The target is a bacterial 4-oxalocrotonate tautomerase domain-containing protein.

Target sequence: MIEFYCTVQEGCIPDSVRGSLEEAITQCCFSALGEDQGPVDIGWSEIPEGFGFRGGRPSTTSIVRGRIPDGCDTETRTKLLMSLGDEWCRITGAGKDEVLVAARDWSYKG

Starting nanobody, numbered sequentially along the chain: EVQLVESGGGVVQPGGSLRLSCVASRILSSLKFMAWYRQTPGNQRDWLATINSNGITWYADSVKGRFTVSRDNAKNTVYLQMNSLRPEDTALYYCRDEIGGYWGQGTLVTVSS

Computed backbone of the complex, before any changes:
Amino acid sequence: MIEFYCTVQEGCIPDSVRGSLEEAITQCCFSALGEDQGPVDIGWSEIPEGFGFRGGRPSTTSIVRGRIPDGCDTETRTKLLMSLGDEWCRITGAGKDEVLVAARDWSYKG
Amino acid sequence: EVQLVESGGGVVQPGGSLRLSCVASRILSSLKFMAWYRQTPGNQRDWLATINSNGITWYADSVKGRFTVSRDNAKNTVYLQMNSLRPEDTALYYCRDEIGGYWGQGTLVTVSS
């Protein structure tokens, strides 16, 4: 089981585009971790205008956080996360400093 | 703030083709998502197609295969190529900056024999 949670600025990810982002996350997970580790469950939340700041300014940053199977080595985790960031930017048009990608182990508490 | 001006609407026979243009007042490459919608009297605006700043496109099922959205960043213009037009495509067509929420004035397309 793989989970990802996407926290985005309200109004910044059109409904028409969300399916492509979910497919991209899923394919990055399959490519890096294998199809036998899934399904990949993807959740969404939005930060309303005025509710989030970064660097003292209203945030334009999306946060894409995952929980992945235990035992993923550093090289594999890096490849997964870098590909997710690249696909996110390609699909959304975001700059590379406008997305944070992270993944922790499934058993990790915190 | 962005101003959007649609053009290219007109009267066309069923089965015909038409290309709509949407000229933006700002650098188009800074507008992450541009979209086309249409509206018939008494109805909500229906989403048709979206194109992102990298040229990736999305289509509503009702127009997939018949309509093509494209962009020319040097001309600050988004296009909607409409082929195999049908009477039910008769509508006022709008472009939109999806994130900014700005709409054009619309251009009328009439498909009739």

All structures and binding effects described here are computed predictions, not measurements.

## Mutant 1: N54Y+I56P

Both changes fall in the nanobody's CDR2, where N54 hydrogen-bonds to the backbone of target R90 and I56 packs against the same residue. The result is a large predicted loss, with no reliable binding pose. Tyrosine adds bulk and proline restricts the loop, so either could be responsible.

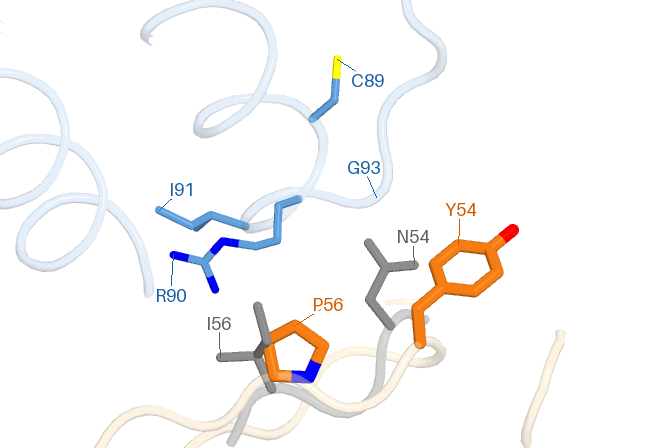
N54Y+I56P near target C89, R90, I91 and G93, with old side chains gray, new ones orange and target residues blue. Dashes in these pictures mark polar contacts in a single prediction; a bond that most other predictions lack is treated as absent in the text.

## Mutant 2: I56V

Alone, I56V trims one carbon from the side chain resting on target R90. This mutant comes out ahead in the prediction and becomes the current lead. V56 only grazes R90, while binder N54 gains a hydrogen bond to the target's C89 backbone and binder T50 loses one to target S16. The smaller residue may let CDR2 settle closer to the helix end.

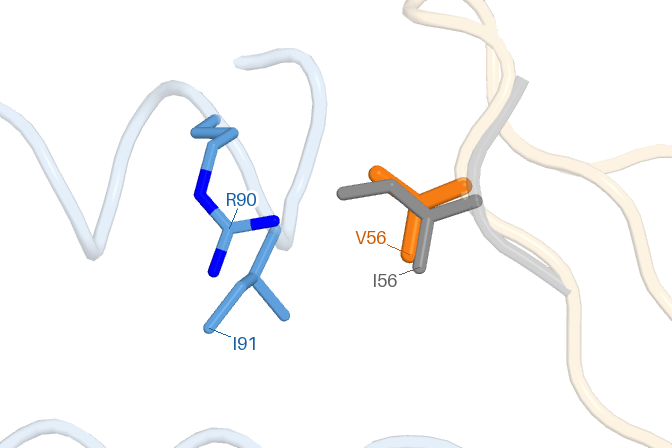
I56V beside target R90 and I91.

## Mutant 3: K32R

In CDR1, K32 packs against target G93 and forms a salt bridge with the target's E98. With arginine, predicted binding is stronger, and the change is kept. R32 lies against both G93 and A94, without the salt bridge. Its broad, flat tip probably covers this small-residue loop more fully.

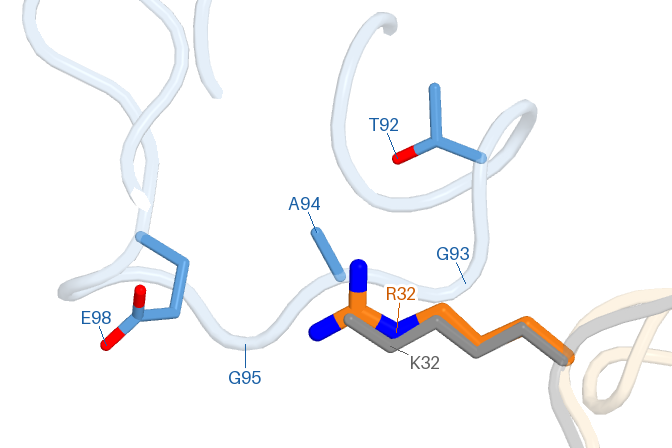
K32R with target G93, A94 and E98.

## Mutant 4: F33I

The neighboring CDR1 residue, F33, contacts target P14, V17 and T92. Isoleucine here is far inferior by the score, and the model finds no convincing pose. Greasiness alone seems insufficient: a short, branched chain probably cannot span those residues as the ring does.

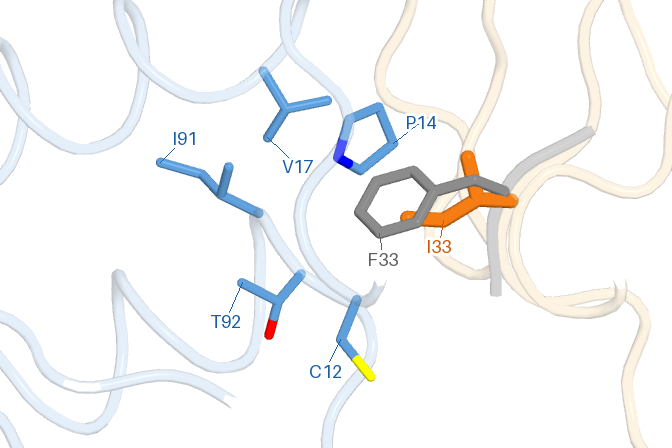
F33I, overlaid on the earlier pose, with target P14, V17 and T92.

## Mutant 5: N52L

N52 in CDR2 hydrogen-bonds to the target backbone at R90 and I91. Leucine brings a large predicted loss and leaves the binding mode uncertain. Though similar in size, it has no amide, so it would likely cover polar backbone groups without offering them a partner.

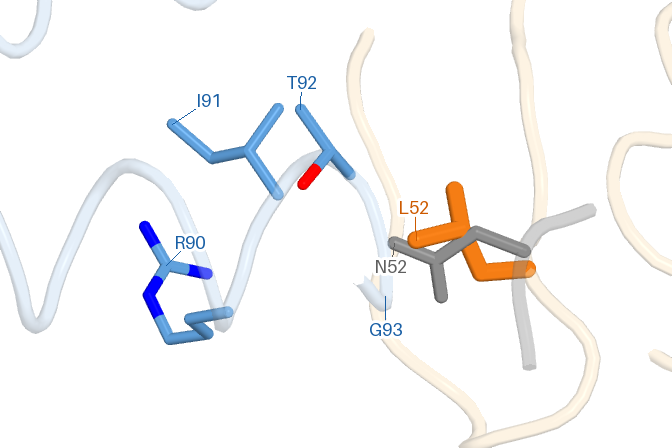
N52L near target R90, I91 and T92.

## Mutant 6: E98I+I99P

These changes lie in CDR3, where the binder's own E98 rests on target P14 and I99 on target C12. The pair comes out far behind in the prediction, lacking any dependable pose. Proline may distort the short loop, but its effect cannot be separated from that of the new isoleucine.

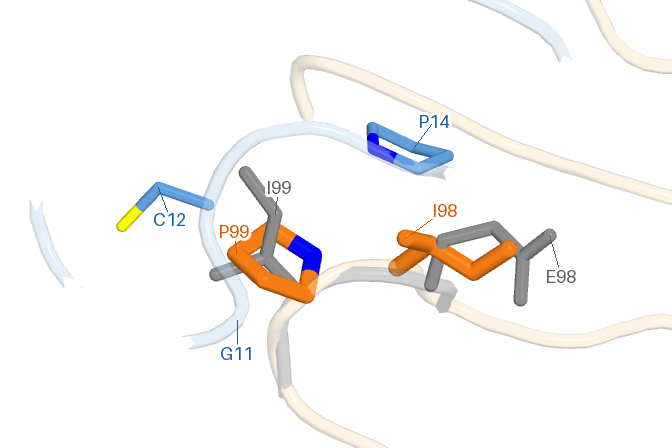
E98I+I99P, overlaid on the earlier pose, with target G11, C12 and P14.

## Mutant 7: N54S

In the current lead, N54 hydrogen-bonds to the backbone of target C89 and R90. Predicted binding is much weaker with serine. S54 makes no lasting contact, and binder R32 also slips off target G93. Serine is polar but probably too short to reach where the amide does.

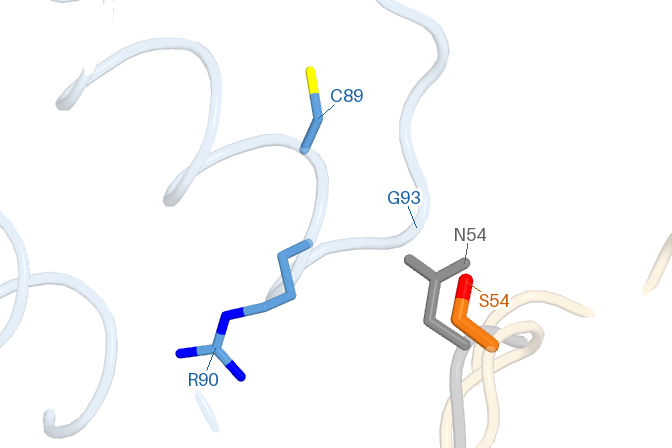
N54S near target C89, R90 and G93.

## Mutant 8: R32P

Proline replaces the CDR1 arginine that covers target G93 and A94. The mutant is far inferior by the score. P32 merely brushes target T92, and a new contact between binder I99 and target P14 does not compensate. Proline likely lacks the reach and may also bend CDR1.

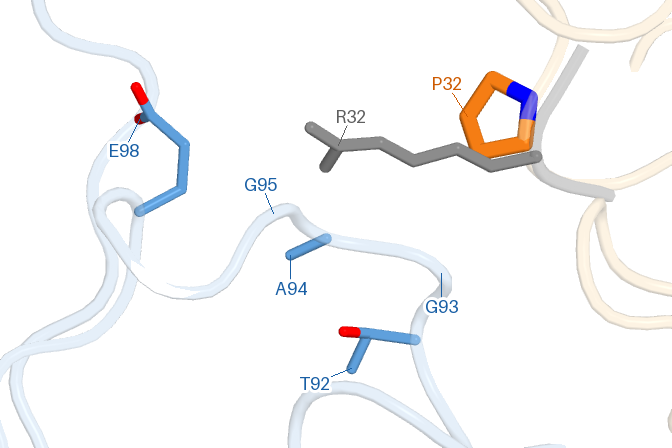
R32P with target T92, G93 and A94.

## Mutant 9: V56Y

This change puts an aromatic ring in CDR2 where valine only skims target R90. It gives a predicted loss. Y56 hardly meets R90 either, so the extra bulk buys no contact, though the contacts do not explain why it does worse.

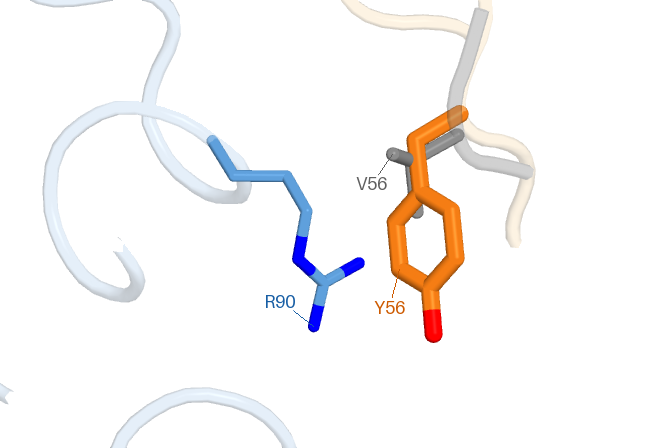
V56Y beside target R90.

## Mutant 10: W58E

W58 in CDR2 packs against target V17, S20 and I91 and hydrogen-bonds to S20. With glutamate, predicted binding is much weaker. E58 keeps the hydrogen bond but none of the packing, even as binder V56 settles against target R90. Tryptophan's value therefore seems to lie mainly in its broad nonpolar face.

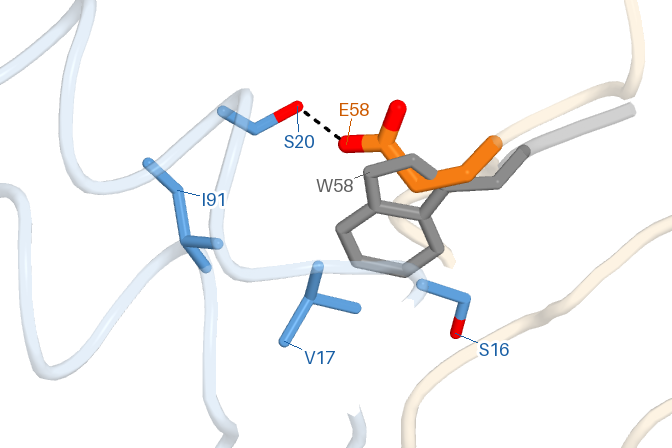
W58E with target V17, S20 and I91.

## Mutant 11: T50S+N54L

In CDR2, T50 lightly touches target S16, while N54 bonds to the target's C89 and R90 backbone. This combination comes out far behind in the prediction and yields no trustworthy pose. Losing the amide is a plausible cause, given N54S, but T50S may contribute.

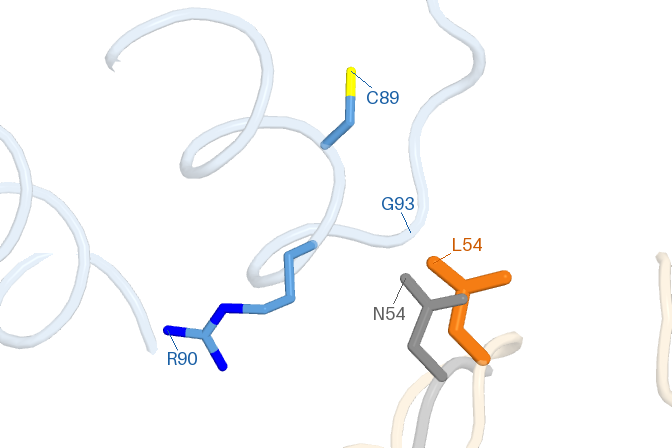
N54L near target C89, R90 and G93.

## Mutant 12: S53W

S53 sits between the two CDR2 asparagines and makes only glancing contact with target G93. Tryptophan produces a large predicted loss, and no clear pose emerges. The large ring may crowd the turn and displace its hydrogen-bonding neighbors.

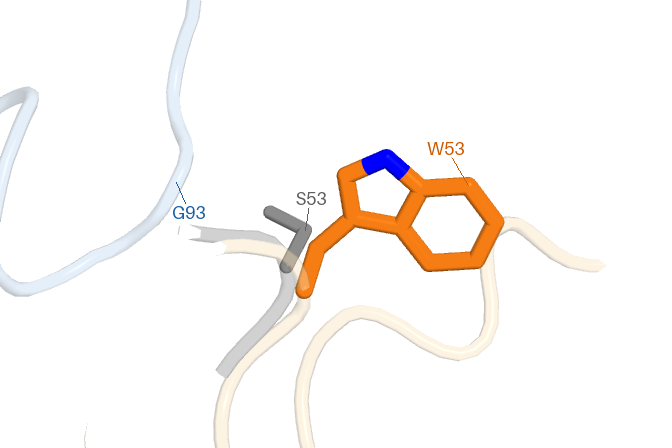
S53W beside target G93.

## Mutant 13: R32Q+V56I

Glutamine replaces the arginine lying on target G93 and A94, and isoleucine returns in place of the valine near target R90. The mutant is inferior by the score. Q32 touches G93 and bonds to the target's T92 backbone but misses A94. I56 packs on R90 again, and binder N54 loses its bond to target C89. This mirrors I56V, suggesting that position 56 influences how N54 sits, though both changes may share the cost.

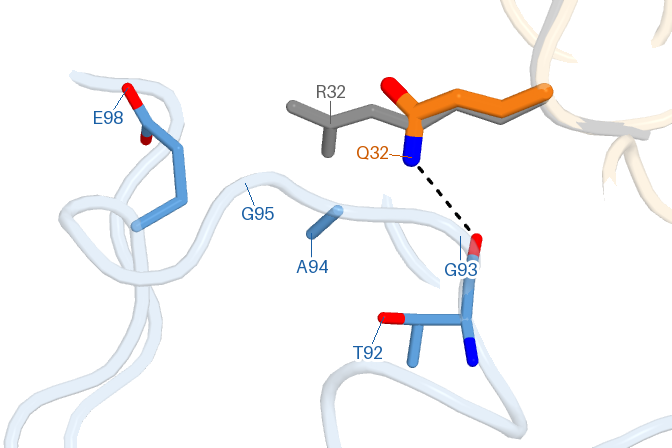
R32Q with target T92, G93 and A94.

## Mutant 14: T50L+E98Y

T50 in CDR2 makes only faint contact with target S16, and the binder's E98 in CDR3 rests on target P14. Together the changes give a predicted gain, making this the current lead. L50 and Y98 both pack against P14. Leucine and an aromatic ring plausibly suit proline's nonpolar surface, but neither change can be credited alone.

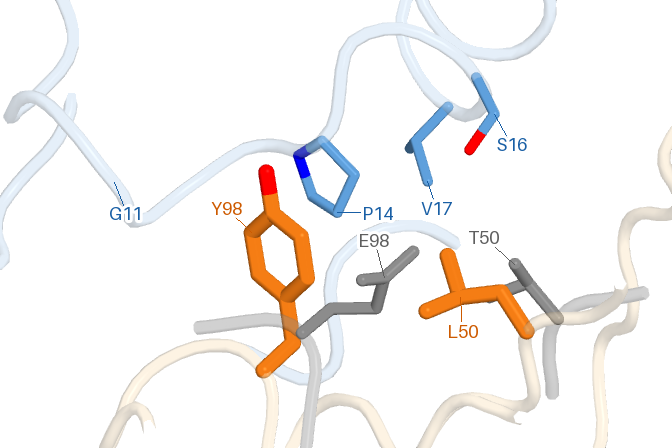
T50L+E98Y with target P14, S16 and V17.

## Mutant 15: I99Y

I99 in CDR3 lies against target C12. With tyrosine, the design comes out behind in the prediction. Y99 still packs on C12 and finds no further partner, so the contacts offer no clear reason for the drop.

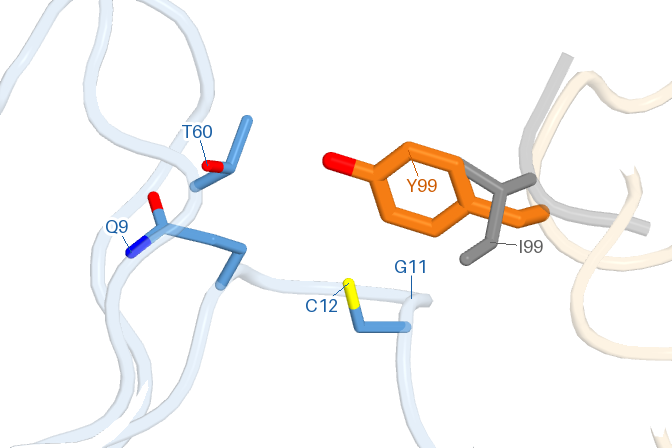
I99Y with target G11, C12 and T60.

## Mutant 16: F33T+Y98W

F33 spans target P14, V17 and T92, and Y98 also leans on P14. Predicted binding is far weaker for this pair, with no well-defined pose. Removing the F33 ring is a likely cause, as F33I suggests, which leaves the effect of Y98W unknown.

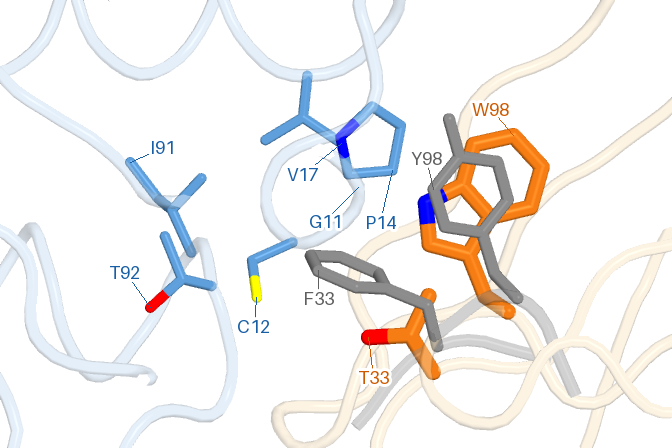
F33T+Y98W, overlaid on the earlier pose, with target P14, V17 and T92.

## Mutant 17: F33Y+N54E

One change adds a hydroxyl to the ring contacting target P14, V17 and T92, and the other replaces the amide bonded to the target's C89 and R90 backbone. The outcome is a large predicted loss, without a credible pose. Glutamate cannot donate hydrogen bonds to backbone carbonyls, and the hydroxyl may not fit, so either could be at fault.

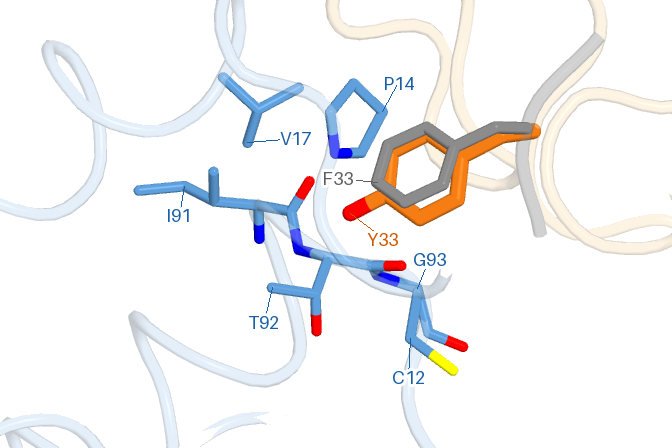
F33Y, overlaid on the earlier pose, with target P14, V17 and T92.

## The resulting design

The best design overall is mutant 14, which carries K32R+T50L+I56V+E98Y. It is far superior to the starting nanobody by the score, and its interface is modelled with confidence.

Final sequence: EVQLVESGGGVVQPGGSLRLSCVASRILSSLRFMAWYRQTPGNQRDWLALINSNGVTWYADSVKGRFTVSRDNAKNTVYLQMNSLRPEDTALYYCRDYIGGYWGQGTLVTVSS

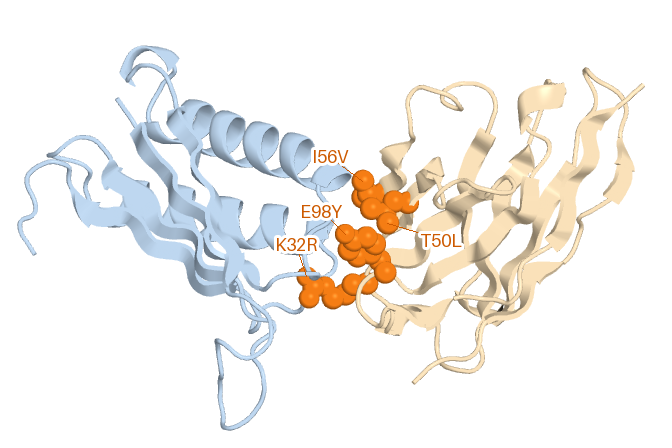
The final complex, with the target pale blue, the binder pale orange and side chains that differ from the start as orange spheres.

The predictions favor a binder that covers a largely nonpolar patch and hydrogen-bonds to the helix end beside it. Binder F33 spans target P14, V17 and T92, and W58 covers S16, V17, S20 and I91, so both positions appear to need their aromatic rings. Binder L50 and Y98, favored as a pair, add packing on target P14, while I99 meets C12 and framework W47 meets S16.

On the polar side, the predictions favor asparagine at binder positions 52 and 54, bonding to the target backbone from C89 to I91. Nearby, small residues are preferred: serine at 53 and valine at 56. Position 32 does best with arginine, which in the final model lies along target G93 and A94 and bonds to the T92 backbone.

The changes to avoid, by these predictions, are replacing either asparagine, stripping the ring from binder position 33 or 58, and placing bulky aromatics at 53, 56 or 99. Every mutant that introduces a loop proline also fares much worse, although only R32P tests one alone.